Engineer: The target is a bacterial response regulator: MAESPHVLIVDDSARMVALLKRWLERADFRVTGVTTIQEAFAFLDNHVTDWVITDVMLPTGDGMDILERARVQQPGAKVVVMTAFGSQATRQRALSLGAYAFLSKPFSSQALLAILTRSADAADSS

The starting binder is: PPESDELVDKILKRFIAFHKEKMKELEELSKKSGVPVDVYKKEYGKQFNKILSEFFEEELKKAAQ

Predicted complex (target, then binder):
Amino acid sequence: MAESPHVLIVDDSARMVALLKRWLERADFRVTGVTTIQEAFAFLDNHVTDWVITDVMLPTGDGMDILERARVQQPGAKVVVMTAFGSQATRQRALSLGAYAFLSKPFSSQALLAILTRSADAADSS
Amino acid sequence: PPESDELVDKILKRFIAFHKEKMKELEELSKKSGVPVDVYKKEYGKQFNKILSEFFEEELKKAAQ
């Protein structure tokens, strides 16, 4: 049996990280949560992940840099960008940089899980 | 018990409803003031993590009483 898929969560809010971790672990994902851009970079440099879920605005840096780093270092990983801002410009920039999806906070567990599970269904055509 | 999966999911649904009402308030404020709504939404977004944490703390206190 293949290992459960792994998700790296990047958000400066411990409450947000705890919410997302709770939902994803209940859905049988393995989850690592970090609150700074430096921690996210260290993880991407040293560990493999299937998914990255990152906030755009971090006190320690720009979450778009996390998207770009993941696209270079782990091109097989899918990156979901989230934000409370919801601006069209931010959304368009994330998608143009190769984000798999964009989520406006707040969102439901169902909305998140639909994104993370639709790729597996679409890709499994053997 | 505090922070059960069911309680947390229930609180989040309430927060989503709260957020929708707040967005309606910002739209109305924009109409009254003539200030673009994105100005109000940007300010709300800067406080989002704080608002979420405070909302959860309040709801968890209510559930513990």

Analyst: Every structure and change in binding discussed here is a computational prediction, not an observation.

Engineer: The binder's L12, in helix 1, rests against the target's W23. Does L12Q disrupt association?

Analyst: No, association is predicted to improve, and this mutant becomes the working design. Q12 still meets the target's W23, adds L19 and hydrogen-bonds to the backbone of F107. Glutamine probably suits the spot because its stem can pack while its amide reaches a polar partner.

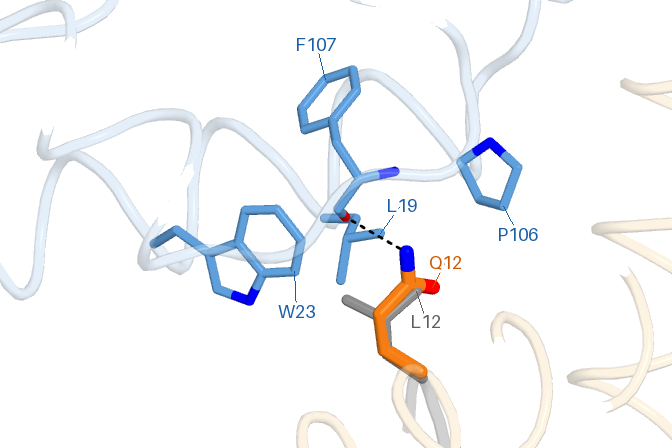
L12Q is shown with the old side chain in gray, the new one in orange and target residues L19, W23, P106 and F107 in blue. Each close-up shows one of several predicted models, with close polar atoms joined by dashes; a bond that most other predictions lack is treated as absent in the text.

Engineer: In binder helix 2, K41 lies against the target's F85 and L60 grazes its R15. Should K41M with L60V go into affinity maturation?

Analyst: No, the pair is predicted to undermine binding severely. M41 only brushes F85, and V60 has no lasting target contact. Lost packing may contribute, as may valine's poor fit in helices, but the substitutions cannot be judged separately.

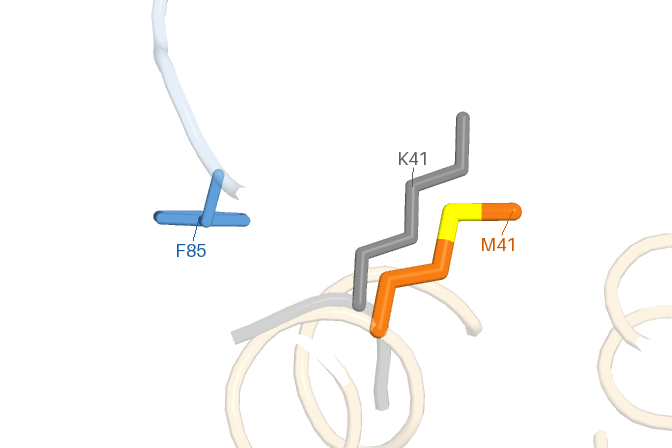
K41M is shown beside the target's F85.

Engineer: The binder's D5 forms salt bridges with the target's R22 and R26, and binder F56 leans on target R15. Is complex formation favoured or disfavoured by D5E with F56L?

Analyst: Strongly disfavoured in the prediction, with no reliable placement of the binder. The longer glutamate might misalign the salt bridges, or leucine might cover the arginine less well than a ring.

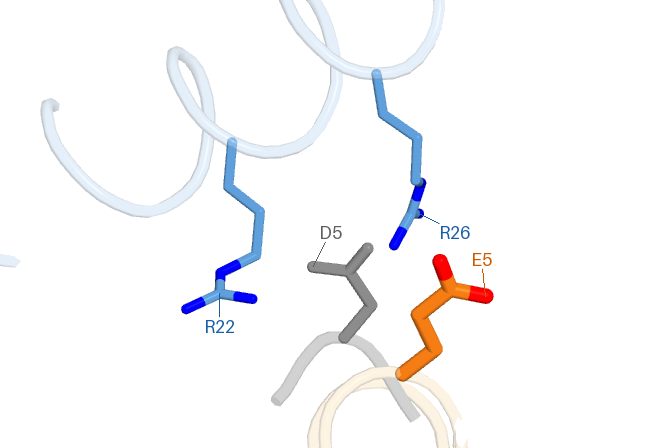
D5E is laid onto the earlier design's pose, with target R22 and R26.

Engineer: The binder's F48 sits against the target's A84, K105 and P106. How would an F48W mutant fare?

Analyst: It is predicted to be worse than the working design. W48 meets the same residues, so the contacts don't explain the drop. The larger ring may simply fit less comfortably.

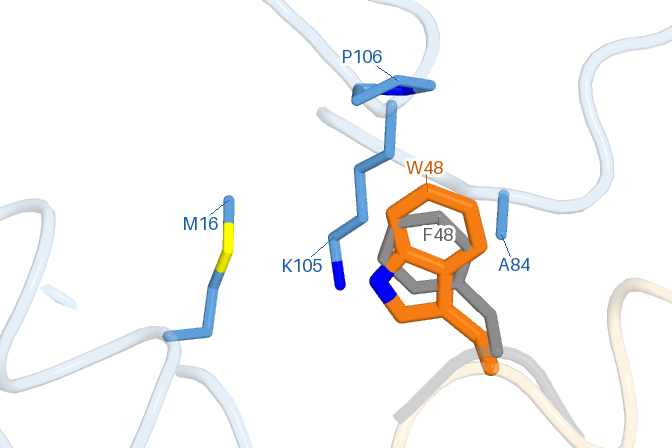
F48W is shown among target M16, A84, K105 and P106.

Engineer: F15, in binder helix 1, packs against the target's P106. Does F15G disrupt association?

Analyst: Yes, predicted association suffers badly, and the binding arrangement becomes uncertain. Glycine removes the side chain and makes the backbone more flexible, so both the packing and the helix could suffer.

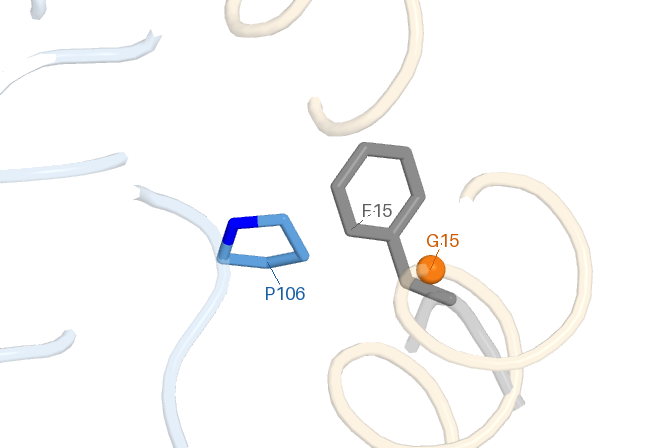
F15G is overlaid on the earlier design's pose, with target P106.

Engineer: The binder's Q12 touches the target's L19, W23 and F107 backbone, while binder L60 skims target R15. Should Q12A with L60D go into maturation?

Analyst: No, modelled binding weakens. A12 keeps only W23. D60 gains a salt bridge to R15, and the binder's V8 and F48 pick up the target's L19 and M16 respectively, yet these gains don't compensate. Losing the glutamine's reach is a plausible cause, though aspartate may also unsettle helix 2.

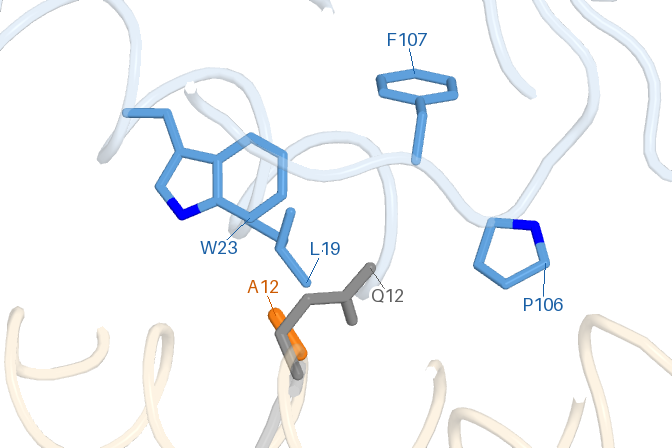
Q12A is shown with target L19, W23, P106 and F107.

Engineer: Binder F15 contacts target P106, and binder F56 contacts target R15. Do F15M and F56Y together favour or disfavour the complex?

Analyst: Neither; predicted formation is about the same, so the working design stays. M15 hardly reaches P106, while Y56 covers the target's R15 and L19. The binder's E3, V8 and I11 gain packing against the target's R22, W23 and L19 respectively, but the hydrogen bonds from binder D9 to target W23 and binder Q12 to target F107 disappear. Gains and losses may cancel.

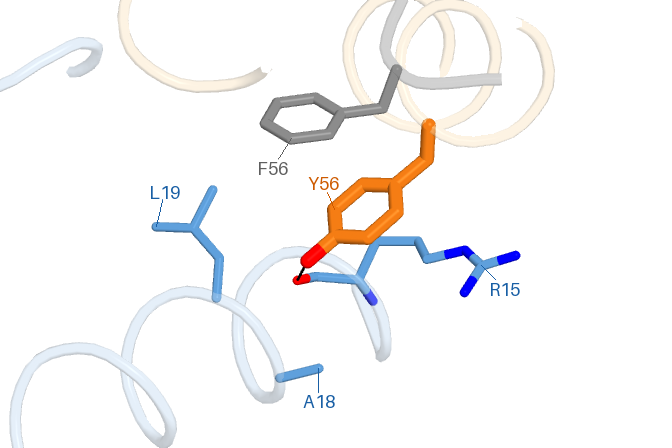
F56Y is shown with target R15, A18 and L19.

Engineer: The binder's D9, in helix 1, hydrogen-bonds to the target's W23 and pairs with its R26. Were the binder to carry D9A, how would it fare?

Analyst: It is expected to be far worse than the working design. A9 makes no stable contact with the target. Since the previous mutant loses the W23 bond at no net cost, the salt bridge is probably the greater loss.

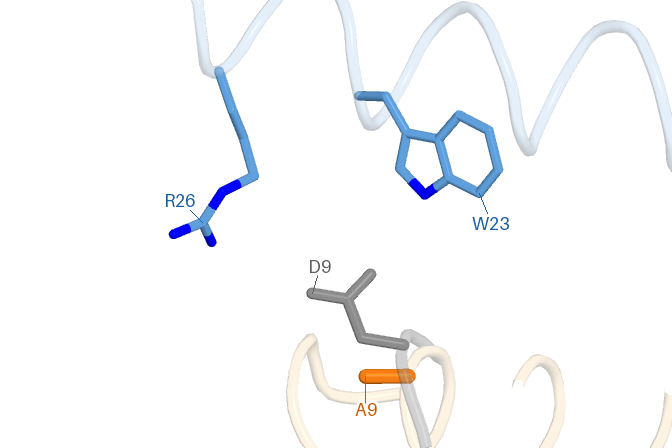
D9A is shown beside target W23 and R26.

Engineer: Binder V8 rests on target R22, and binder K42 on target F85. Does V8F with K42Q disrupt association?

Analyst: Yes, the predicted loss is large. Both new residues keep those partners, but the binder's I16 loses the target's S108. A bulky ring at position 8 might displace helix 1, although K42Q could share the blame.

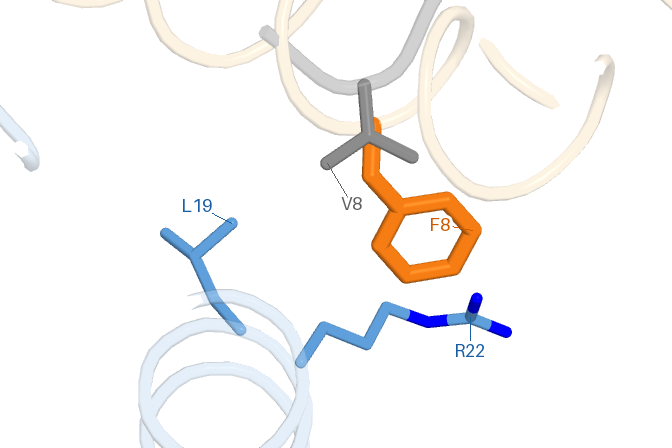
V8F is shown with target L19 and R22.

Engineer: In binder helix 2, L52 nestles against the target's R15 and M16, and L60 just reaches that same arginine. Should L52T with L60W go into maturation?

Analyst: No, computed binding falls sharply, with no dependable pose to read contacts from. Threonine may be too short and polar to replace leucine, and tryptophan's bulk could add trouble of its own.

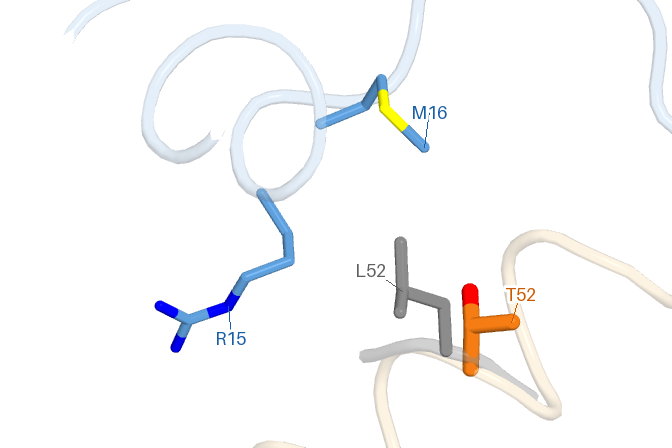
L52T is placed on the earlier design's pose, with target R15 and M16.

Engineer: The binder's L52 and F56 both lie against the target's R15, with L52 also on its M16. Is the complex favoured by L52I with F56M?

Analyst: It is predicted to be heavily disfavoured, and the binder finds no convincing position. Both replacements are hydrophobic, which suggests that shape matters. Isoleucine branches closer to the backbone and methionine lacks a flat ring; either could be responsible.

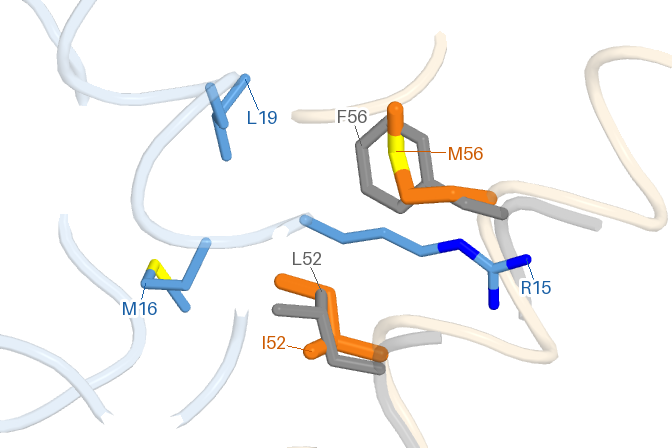
L52I and F56M are shown with target R15, M16 and L19.

Engineer: Binder F15 sits on target P106, while G45, in binder helix 2, scarcely meets target A84. How would F15L with G45A fare?

Analyst: Better, by prediction, and this becomes the working design, with Q12 retained. A45 packs against the target's A84 and F85, while L15 only grazes its L19 and P106. Binder V8 gains target L19 and W23, and binder I11 also gains L19. The hydrogen bonds to target W23 and F107 are lost, though binder Q12 bonds to target S109 here. Alanine plausibly fills a gap and steadies the helix, but neither substitution can take the credit alone.

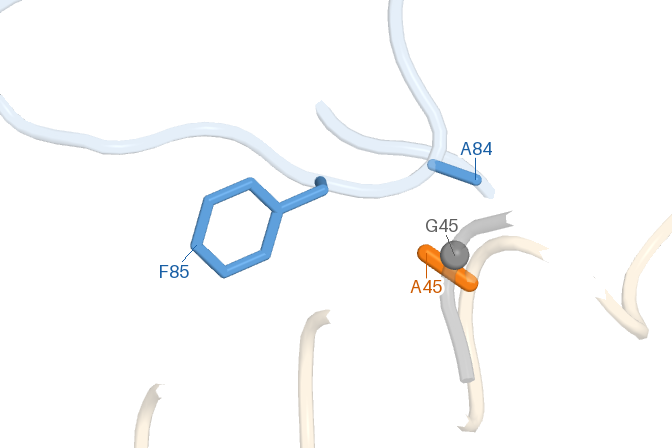
G45A is shown beside target A84 and F85.

Engineer: The binder's V8 now touches the target's L19, R22 and W23. Does V8I disrupt association?

Analyst: Yes, modelled association weakens. I8 keeps the same partners, but binder I11 loses target L19. The extra methyl group may nudge a closely fitted helix away.

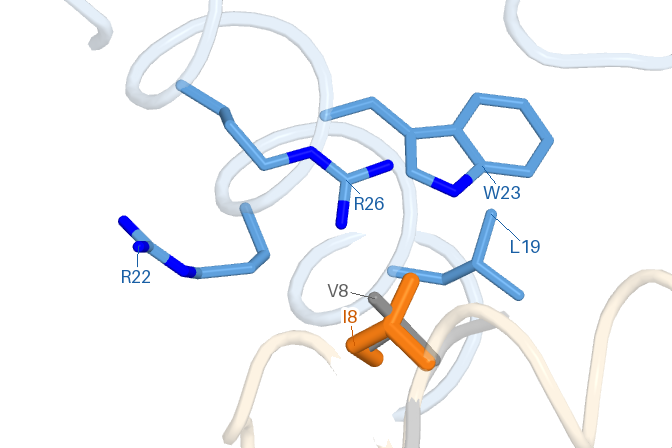
V8I is shown with target L19, R22, W23 and R26.

Engineer: With binder V8 on that same patch and binder K42 on target F85, should V8I plus K42F go into maturation?

Analyst: No, predicted binding is weaker than the working design's. F42 keeps F85, but binder I11 again loses target L19, and binder Q12 loses a hydrogen bond to target S109. V8I hurts by itself, so it is the likelier cause.

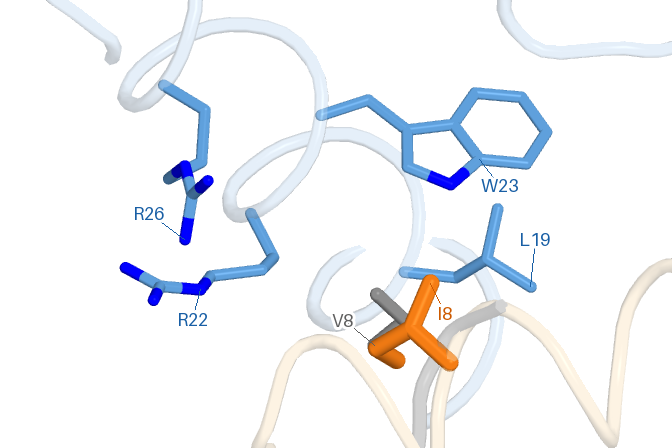
V8I in the double mutant is shown with target L19, R22, W23 and R26.

Engineer: In binder helix 2, E57 forms a salt bridge with the target's R15, which binder L60 lightly touches. Is complex formation favoured or disfavoured by E57G with L60V?

Analyst: Greatly disfavoured, as computed, and no trustworthy arrangement emerges. Removing the charge partner of R15 could explain it, as could putting two poor helix formers close together.

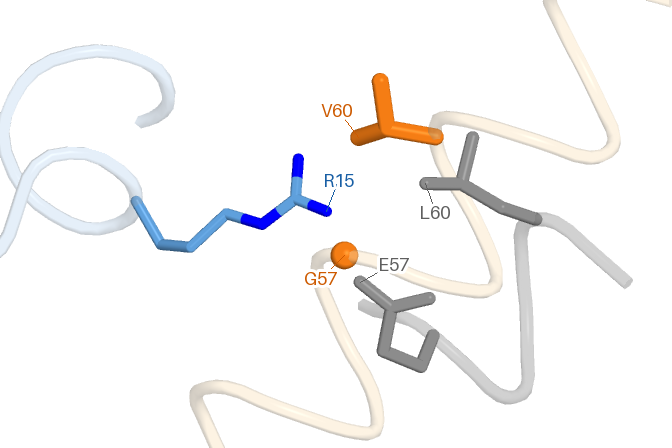
E57G and L60V are laid onto the earlier design's pose, with target R15.

Engineer: The binder's L52 lies on the target's R15 and M16. How would a mutant carrying L52Q fare?

Analyst: It is expected to be worse than the working design. Q52 merely brushes the target's M16 and L19, and the binder's V8 and I11 lose target L19, with V8 also losing W23. Hydrogen bonds appear from binder Q12 to the target's F107 backbone and from binder N49 to target D11 and K105. They apparently cannot replace the hydrophobic packing.

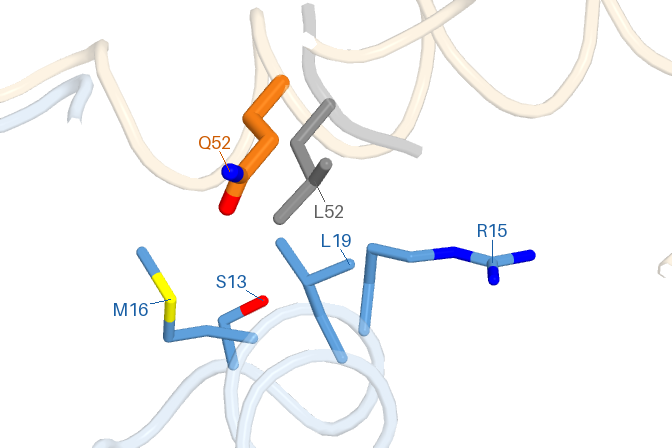
L52Q is shown with target S13, R15, M16 and L19.

Engineer: E3, in the binder's opening loop, forms a salt bridge with target R15, and binder K42 rests on target F85. Does E3Y with K42F disrupt association?

Analyst: No, predicted association is essentially unaffected, and the working design stays. Y3 hydrogen-bonds to the target's R15, packs against its A18 and makes a backbone hydrogen bond to its R22, while F42 keeps F85. These contacts may make up for the salt bridge.

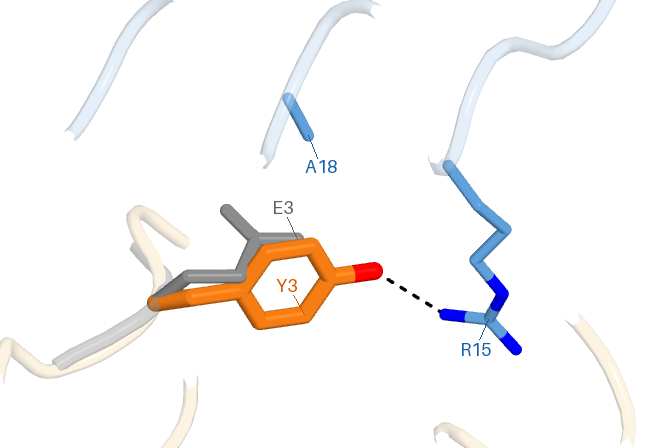
E3Y is shown beside target R15 and A18.

Engineer: Which design is best overall?

Analyst: The one carrying L12Q, F15L and G45A, which has a confidently modelled interface and is predicted to bind far better than the start: PPESDELVDKIQKRLIAFHKEKMKELEELSKKSGVPVDVYKKEYAKQFNKILSEFFEEELKKAAQ

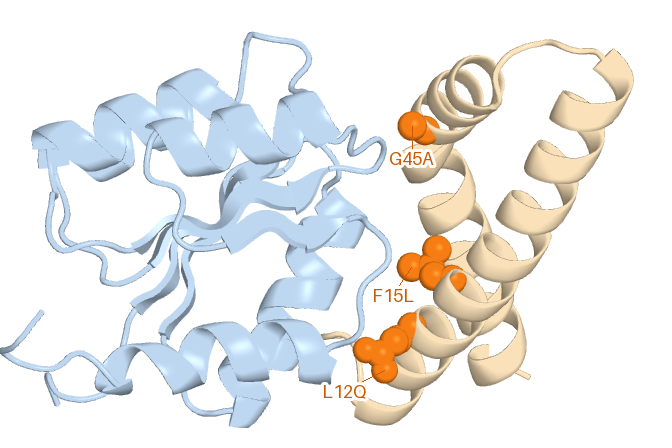
The whole final complex is shown with the target in pale blue, the binder in pale orange and the side chains that differ from the start as orange spheres.

Engineer: What does this target want from a binder?

Analyst: The predictions favour acidic residues facing its arginines: binder D5 at target R22 and R26, binder D9 at R26, and binder E57 at target R15. The evidence is clearest for D9, the only one of these changed alone. At binder position 12 they favour glutamine, which both packs and hydrogen-bonds.

They also favour closely sized hydrophobic groups. The binder's V8 fits the target's L19, R22 and W23; binder F48 fits target M16, A84, K105 and P106; and binder L52 fits target R15 and M16. An aromatic ring at binder position 56 seems preferred against R15. A small alanine at binder position 45, facing target A84 and F85, is favoured together with leucine at 15. Binder positions 3 and 42 look more tolerant.

The predictions argue against extra bulk at binder positions 8 and 48, a polar residue at 52, glycine at 15, and removing the helices' acidic partners for the target's arginines.